The target is a bacterial putative restriction endonuclease domain-containing protein: MSQPLAHASRLSVEDYLASEDGADIRHEYIDGELYAMSGASRQHVIITLNMVAHLRPLLRGTSCQLFANDMKVRLKIAEQDIFYYPDLILACDPDDRETYYCTRPCLLVEVLSDSTARIDRREKLLAYQTLPSLMEYLLVDQHQRRVEVYRRAQGWALDVLTEGAVRLDCLDHEVPLDVIYEDVPAPDRRRDA

The starting design is a 63-residue minibinder: NKSVRYEGRTEEEYRKEKSLQLLKLFIQGYKEGKMDKELFERFVKVLFERYPEFREVLEELMR

The site on the target spans strands bearing Ile30, Tyr35, Ile77 and Ile82, and a helix where charged Asp120, Arg122 and Glu123 lie beside nonpolar Leu126 and Ala127. Two binder helices face it. All structures here, and all verdicts on whether a mutation helps, hurts or leaves binding alone, are computed rather than measured. Each round mutates the incumbent, the best binder so far.

## Round 1

Problem: What do p.Lys18Leu and p.Leu25Lys do in the first helix?

Solution: They are predicted to impair binding severely. Lys18 forms salt bridges with target Glu28 and Asp120, while Leu25 nestles among target isoleucines. The mutant cannot be placed reliably, probably because the exchange mismatches both environments.

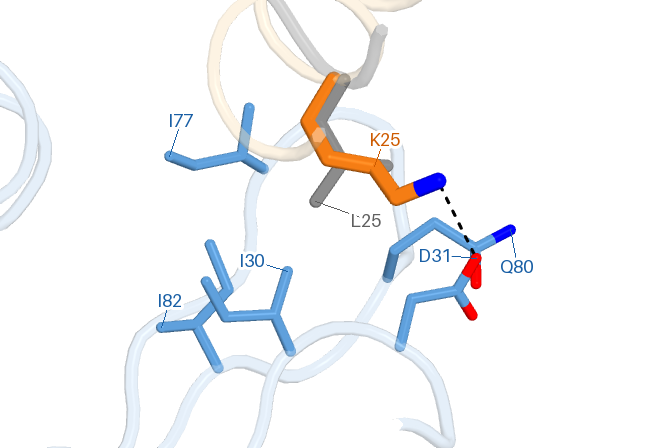
Binder p.Leu25Lys, old side chain gray and new orange, with target Ile30, Ile77 and Ile82 in blue. Throughout, dashed lines are the polar contacts of just the one model drawn; only those that persist from model to model count as bonds in the text.

## Round 2

Problem: How do p.Tyr14Thr and p.Glu17Ser, both shrinking first-helix side chains, fare?

Solution: The modelled interface improves, making this the incumbent. Thr14 keeps contact with target Tyr35 but leaves Ala36, and position 17 still only grazes that tyrosine. The binder shifts, bringing its Arg15 against target Asp120. Smaller side chains may let it settle better, though neither mutation earns separate credit.

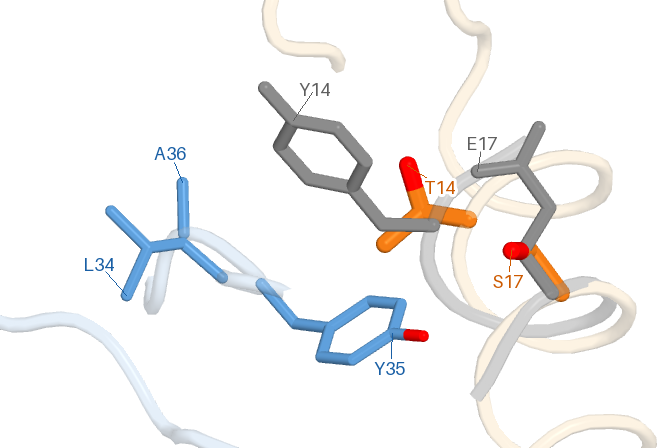
Binder p.Tyr14Thr and p.Glu17Ser beside target Leu34, Tyr35 and Ala36.

## Round 3

Problem: What follows from p.Gln21Tyr and p.Phe26Arg, further along that helix?

Solution: The modelled interaction gets much weaker. In the incumbent, Gln21 hydrogen-bonds to the target backbone at Ile30 and Asp31, and Phe26 rests on target Ile77, Leu126 and Ala127. No dependable pose emerges for the mutant; charge on that nonpolar patch, or bulk at 21, could be responsible.

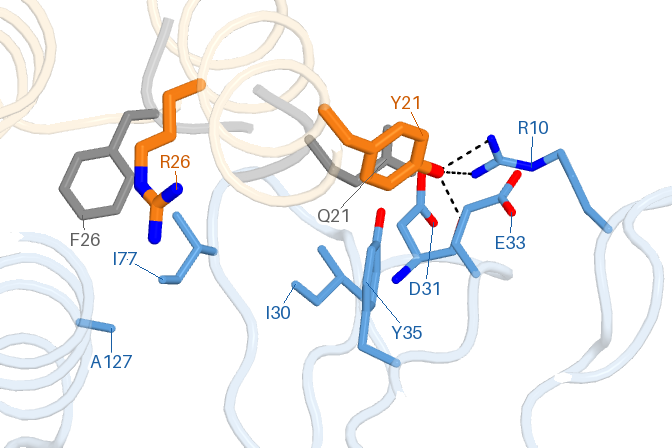
Binder p.Gln21Tyr and p.Phe26Arg with target Ile30, Asp31, Ile77 and Ala127.

## Round 4

Problem: What about p.Lys2Asn in the opening loop, with p.Leu25Phe?

Solution: The pair is computed to be highly unfavorable. Asn2 merely brushes target Ala36. Phe25 keeps leucine's partners and adds target Ile30, but the binder moves and Gln21 loses its bonds to the target backbone. The ring may be too large here.

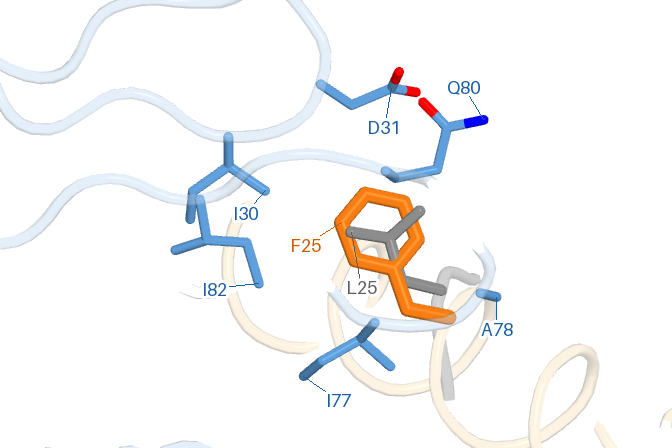
Binder p.Leu25Phe among target Ile30, Ile77, Gln80 and Ile82.

## Round 5

Problem: How does binding respond to p.Gln21Ile and, in the second helix, p.Glu49Asp?

Solution: Predicted binding is about the same, so the incumbent stays. Ile21 trades hydrogen bonds for packing across target Ile30, Asp31 and Glu33, while the shorter Asp49 loses a salt bridge to target Arg122. Binder Ser17 gains a hydrogen bond to target Tyr35, so gains may offset losses.

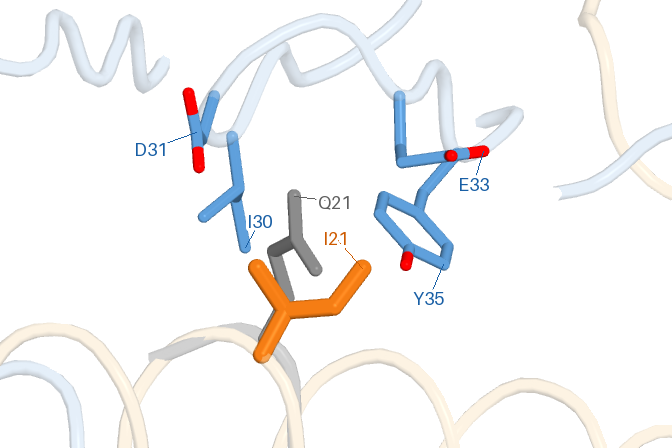
Binder p.Gln21Ile near target Ile30, Asp31, Glu33 and Tyr35.

## Round 6

Problem: What happens when p.Asn1Asp and p.Arg42Gln make the binder more negative?

Solution: The modelled interface holds steady, and neither is kept. Position 1 has no lasting target contact. In the second helix, Gln42 leans on target Leu126 as arginine does, suggesting that this contact needs no charge.

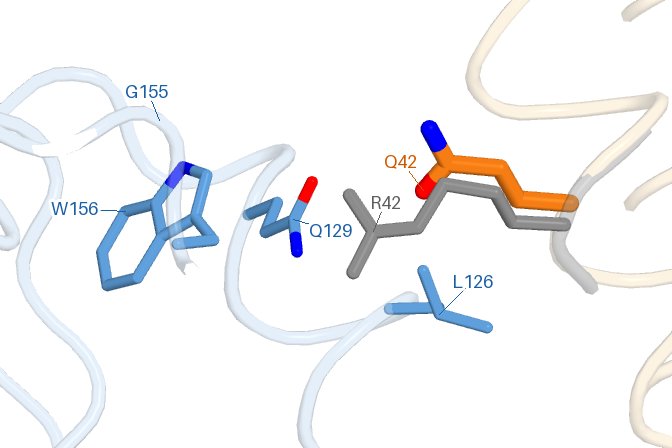
Binder p.Arg42Gln with target Leu126 and Gln129.

## Round 7

Problem: Where do p.Asn1Gly and p.Gln28Met lead?

Solution: They are computed to be neutral and are left behind. Gly1 finds no steady partner, and Met28, late in the first helix, simply takes over glutamine's contact with target Ala78.

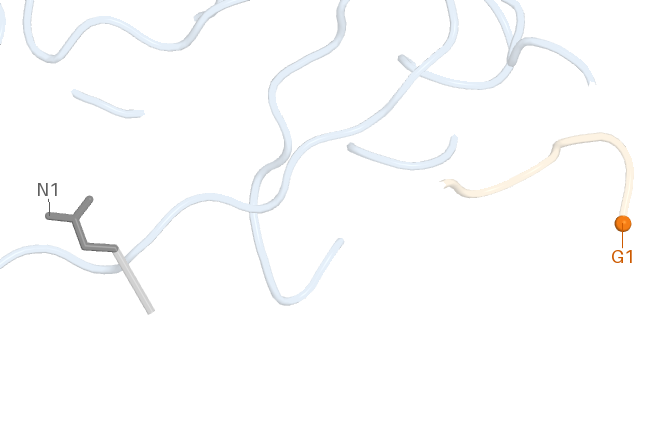
Binder p.Asn1Gly, the old binder overlaid on the new pose, with no target residue near enough to draw.

## Round 8

Problem: What is the effect of p.Ser17Asp with p.Arg42Lys?

Solution: Little changes in predicted binding, and the incumbent remains. Asp17 sits against target Tyr35, and Lys42 preserves the contact with target Leu126. Added contacts, including binder Glu7 with target His7, bring no evident benefit.

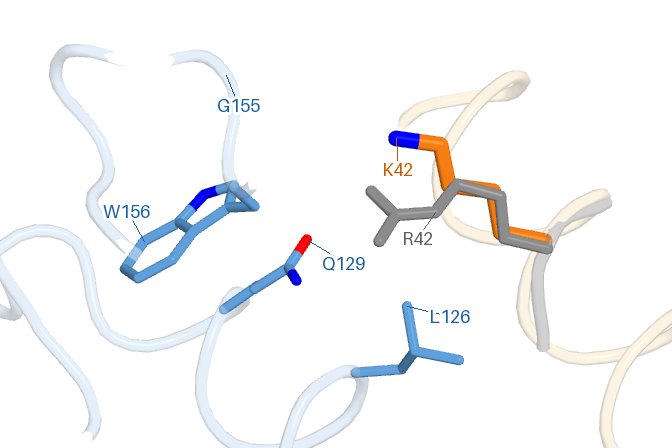
Binder p.Arg42Lys beside target Leu126 and Gln129.

## Round 9

Problem: How do p.Gln28Asp and p.Arg42Met compare with the incumbent?

Solution: The modelled interaction is about as strong, and both are set aside. Asp28 nearly loses touch with target Ala78, suggesting that this contact matters little, while Met42 still covers target Leu126.

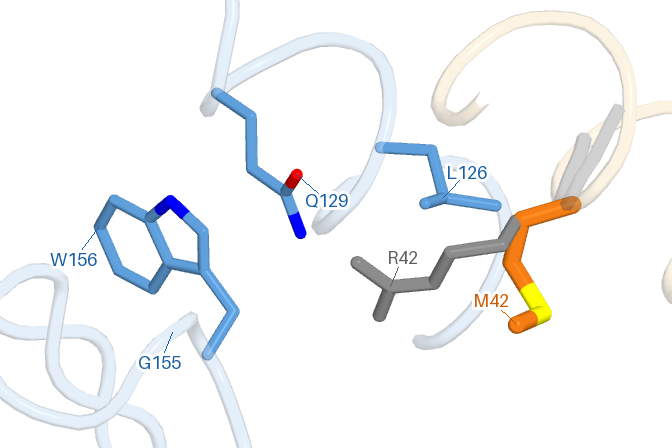
Binder p.Arg42Met near target Leu126 and Gln129.

## Round 10

Problem: What do p.Ser17Ile and p.Leu22Arg bring to the first helix?

Solution: The modelled interface deteriorates sharply. Ile17 meets target Tyr35, and Arg22 replaces leucine's contact with target Ala127 by a hydrogen bond to target Tyr84 and a salt bridge to target Glu123. Yet the binder shifts, pulling its Gln21 off target Ile30. Accommodating these side chains may cost more than the new bonds repay.

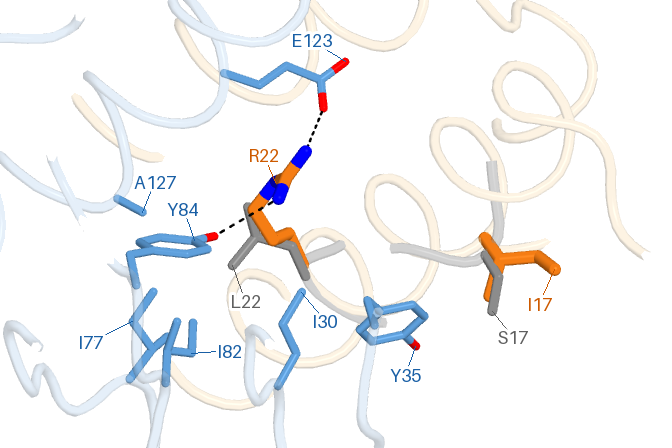
Binder p.Leu22Arg and p.Ser17Ile with target Tyr35, Tyr84, Glu123 and Ala127.

## Round 11

Problem: What if each helix receives a tyrosine, through p.Ser17Tyr and p.Arg42Tyr?

Solution: This is predicted to diminish binding greatly. Tyr17 reaches target Pro4, Glu33 and Tyr35, hydrogen-bonding to the glutamate, while Tyr42 stays on target Leu126. The pose changes and binder Gln21 lets go of target Ile30 and Asp31. Bulk at 17 may displace the helix, though Tyr42 could contribute.

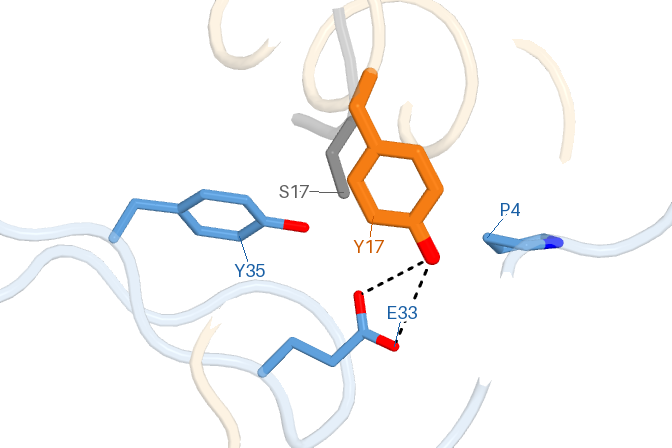
Binder p.Ser17Tyr beside target Pro4, Glu33 and Tyr35.

## Round 12

Problem: How does the first helix respond to p.Arg15Gln and p.Leu25Ile?

Solution: Together they are predicted to boost binding, and both enter the incumbent. Gln15 gives up a salt bridge to target Asp120 but gains packing with target Ile119 and a hydrogen bond to target Glu123. Ile25 retains leucine's neighbors and adds a backbone hydrogen bond with target Gln80.

In the shifted pose, binder Ser17 hydrogen-bonds to target Tyr35 and binder Lys18 pairs with target Asp120. These gains plausibly outweigh some packing lost by binder Leu22 and Phe26.

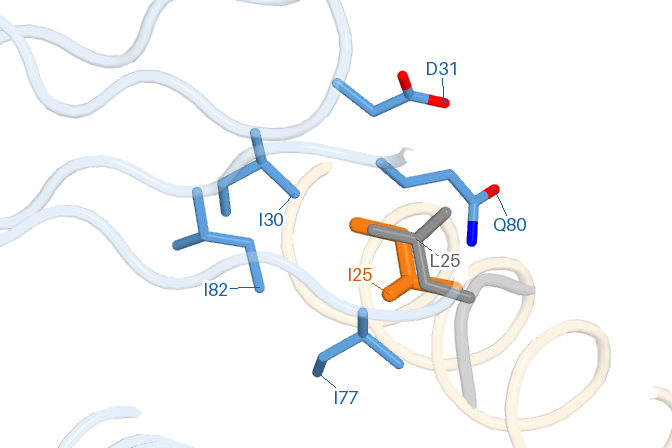
Binder p.Leu25Ile among target Asp31, Ile77, Gln80 and Ile82.

## Round 13

Problem: What comes of p.Arg5Lys in the opening loop, with the reversal p.Ile25Leu?

Solution: The modelled interaction gets weaker, so Ile25 stays. Neither residue at 5 holds a target contact. Leu25 lacks the bond to target Gln80, and as the pose moves, binder Phe26 regains packing but Ser17 loses its bonds to target Tyr35. Side-chain shape at 25 is the likelier cause.

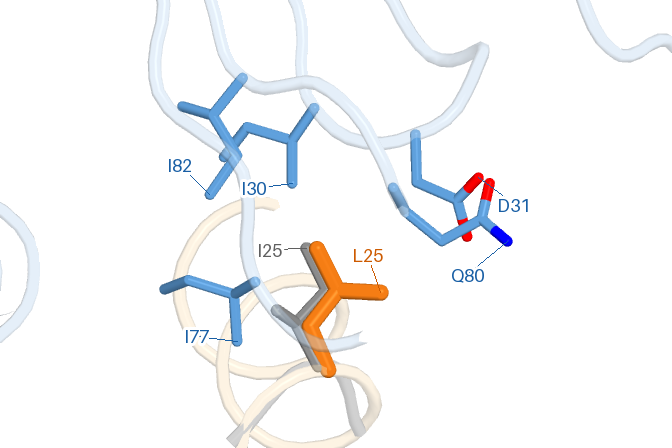
Binder p.Ile25Leu with target Asp31, Ile77, Gln80 and Ile82.

## Round 14

Problem: What results from p.Tyr6Ser, also in that loop, with p.Arg42Gln?

Solution: The computed effect is negligible, and the incumbent stands. Ser6 loses tyrosine's contact with target Tyr35, while Gln42 settles more fully against target Leu126 in a shifted pose. The loop contact appears dispensable, or else compensated.

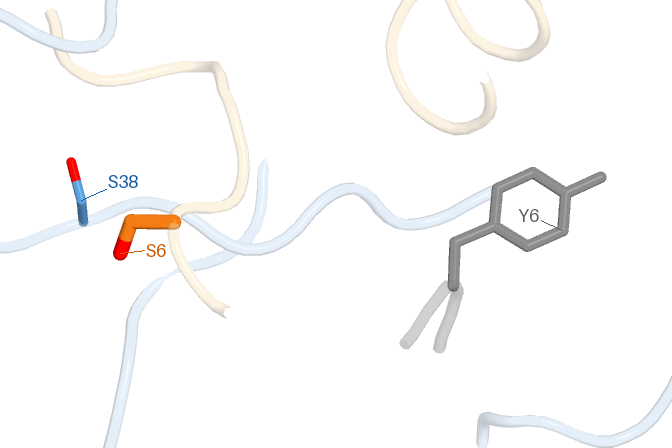
Binder p.Tyr6Ser near target Ser38, the old binder overlaid on the new pose.

## Round 15

Problem: How does p.Arg5Lys fare alongside p.Lys34Gln, between the helices?

Solution: Predicted binding stays level, and neither is adopted. Lys5 has no stable partner, while Gln34 turns a glancing contact with target Ala78 into packing and a hydrogen bond to its backbone. Tolerance of Lys5 here further implicates Leu25 in round 13.

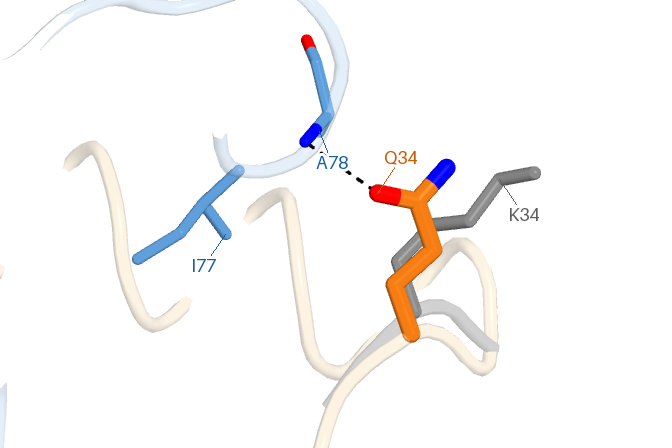
Binder p.Lys34Gln beside target Ile77 and Ala78.

## Round 16

Problem: What do p.Lys2Tyr and p.Ser3Lys do near the amino terminus?

Solution: They leave the modelled interface about as good, and are not retained. Lys2 only skims target Leu11 and Asp15, and neither new residue engages steadily. Binder Arg5 gains a salt bridge to target Glu33 without apparent reward.

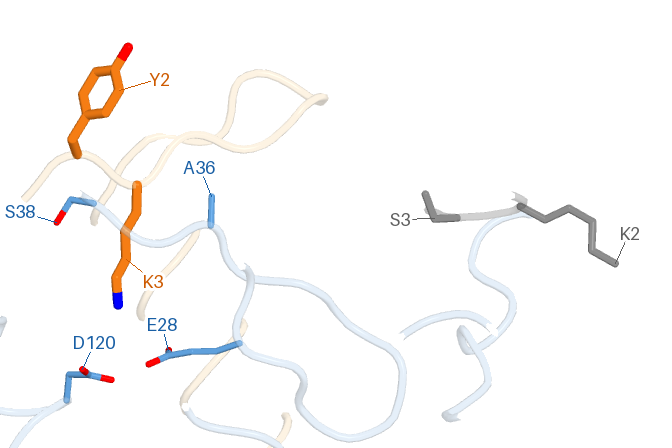
Binder p.Lys2Tyr and p.Ser3Lys with target Glu28, Ala36, Ser38 and Asp120, the old binder overlaid on the new pose.

## Round 17

Problem: What happens when p.Gln28Met and p.Glu49Asp are combined?

Solution: Binding is predicted to be essentially unchanged, so the incumbent holds. Met28 lies against target Gln80 as glutamine does. Asp49 again forfeits the salt bridge to target Arg122, which therefore seems to contribute little.

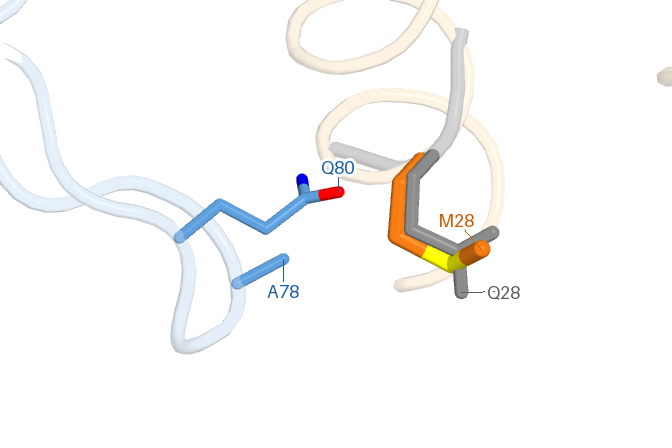
Binder p.Gln28Met near target Ala78 and Gln80.

## What the target wants

The best design overall is: NKSVRYEGRTEEETQKSKSLQLLKIFIQGYKEGKMDKELFERFVKVLFERYPEFREVLEELMR

It carries p.Tyr14Thr, p.Arg15Gln, p.Glu17Ser and p.Leu25Ile. Its interface is modelled with confidence and computed to be far more favorable than the starting one.

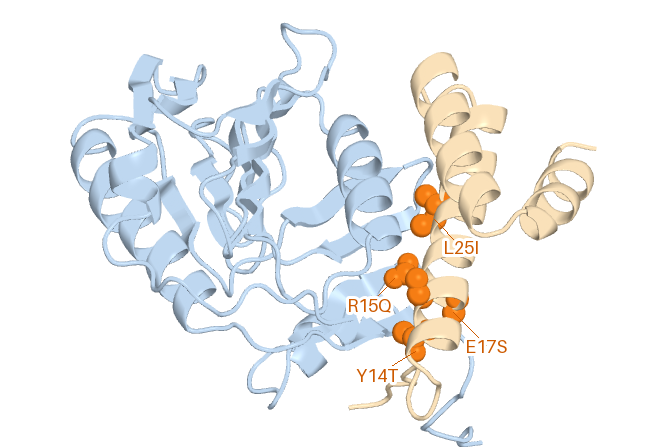
The final complex, target pale blue and binder pale orange, with side chains that differ from the start as orange spheres.

The predictions favor a nonpolar binder core: Leu22 and Ile25 against the target's strand isoleucines, with Phe26, Leu39, Phe43 and Val46 along its helix around Leu126 and Ala127. Polar partners border this core. Binder Lys18 pairs with target Glu28 and Asp120, binder Gln15 and Ser19 bond to target Glu123, and binder Gln21 reaches the target backbone, although isoleucine is tolerated there. Small hydroxyl side chains at 14 and 17 appear to suit target Tyr35.

The binder's opening loop and positions 28, 34, 42 and 49 accept various changes with little predicted effect. The models disfavor designs with positive charge at 22, 25 or 26, an aromatic ring at 17, 21 or 25, or leucine replacing Lys18, though each warning comes from paired mutations. Above all, they favor side chains that fit the site over those that merely add contacts.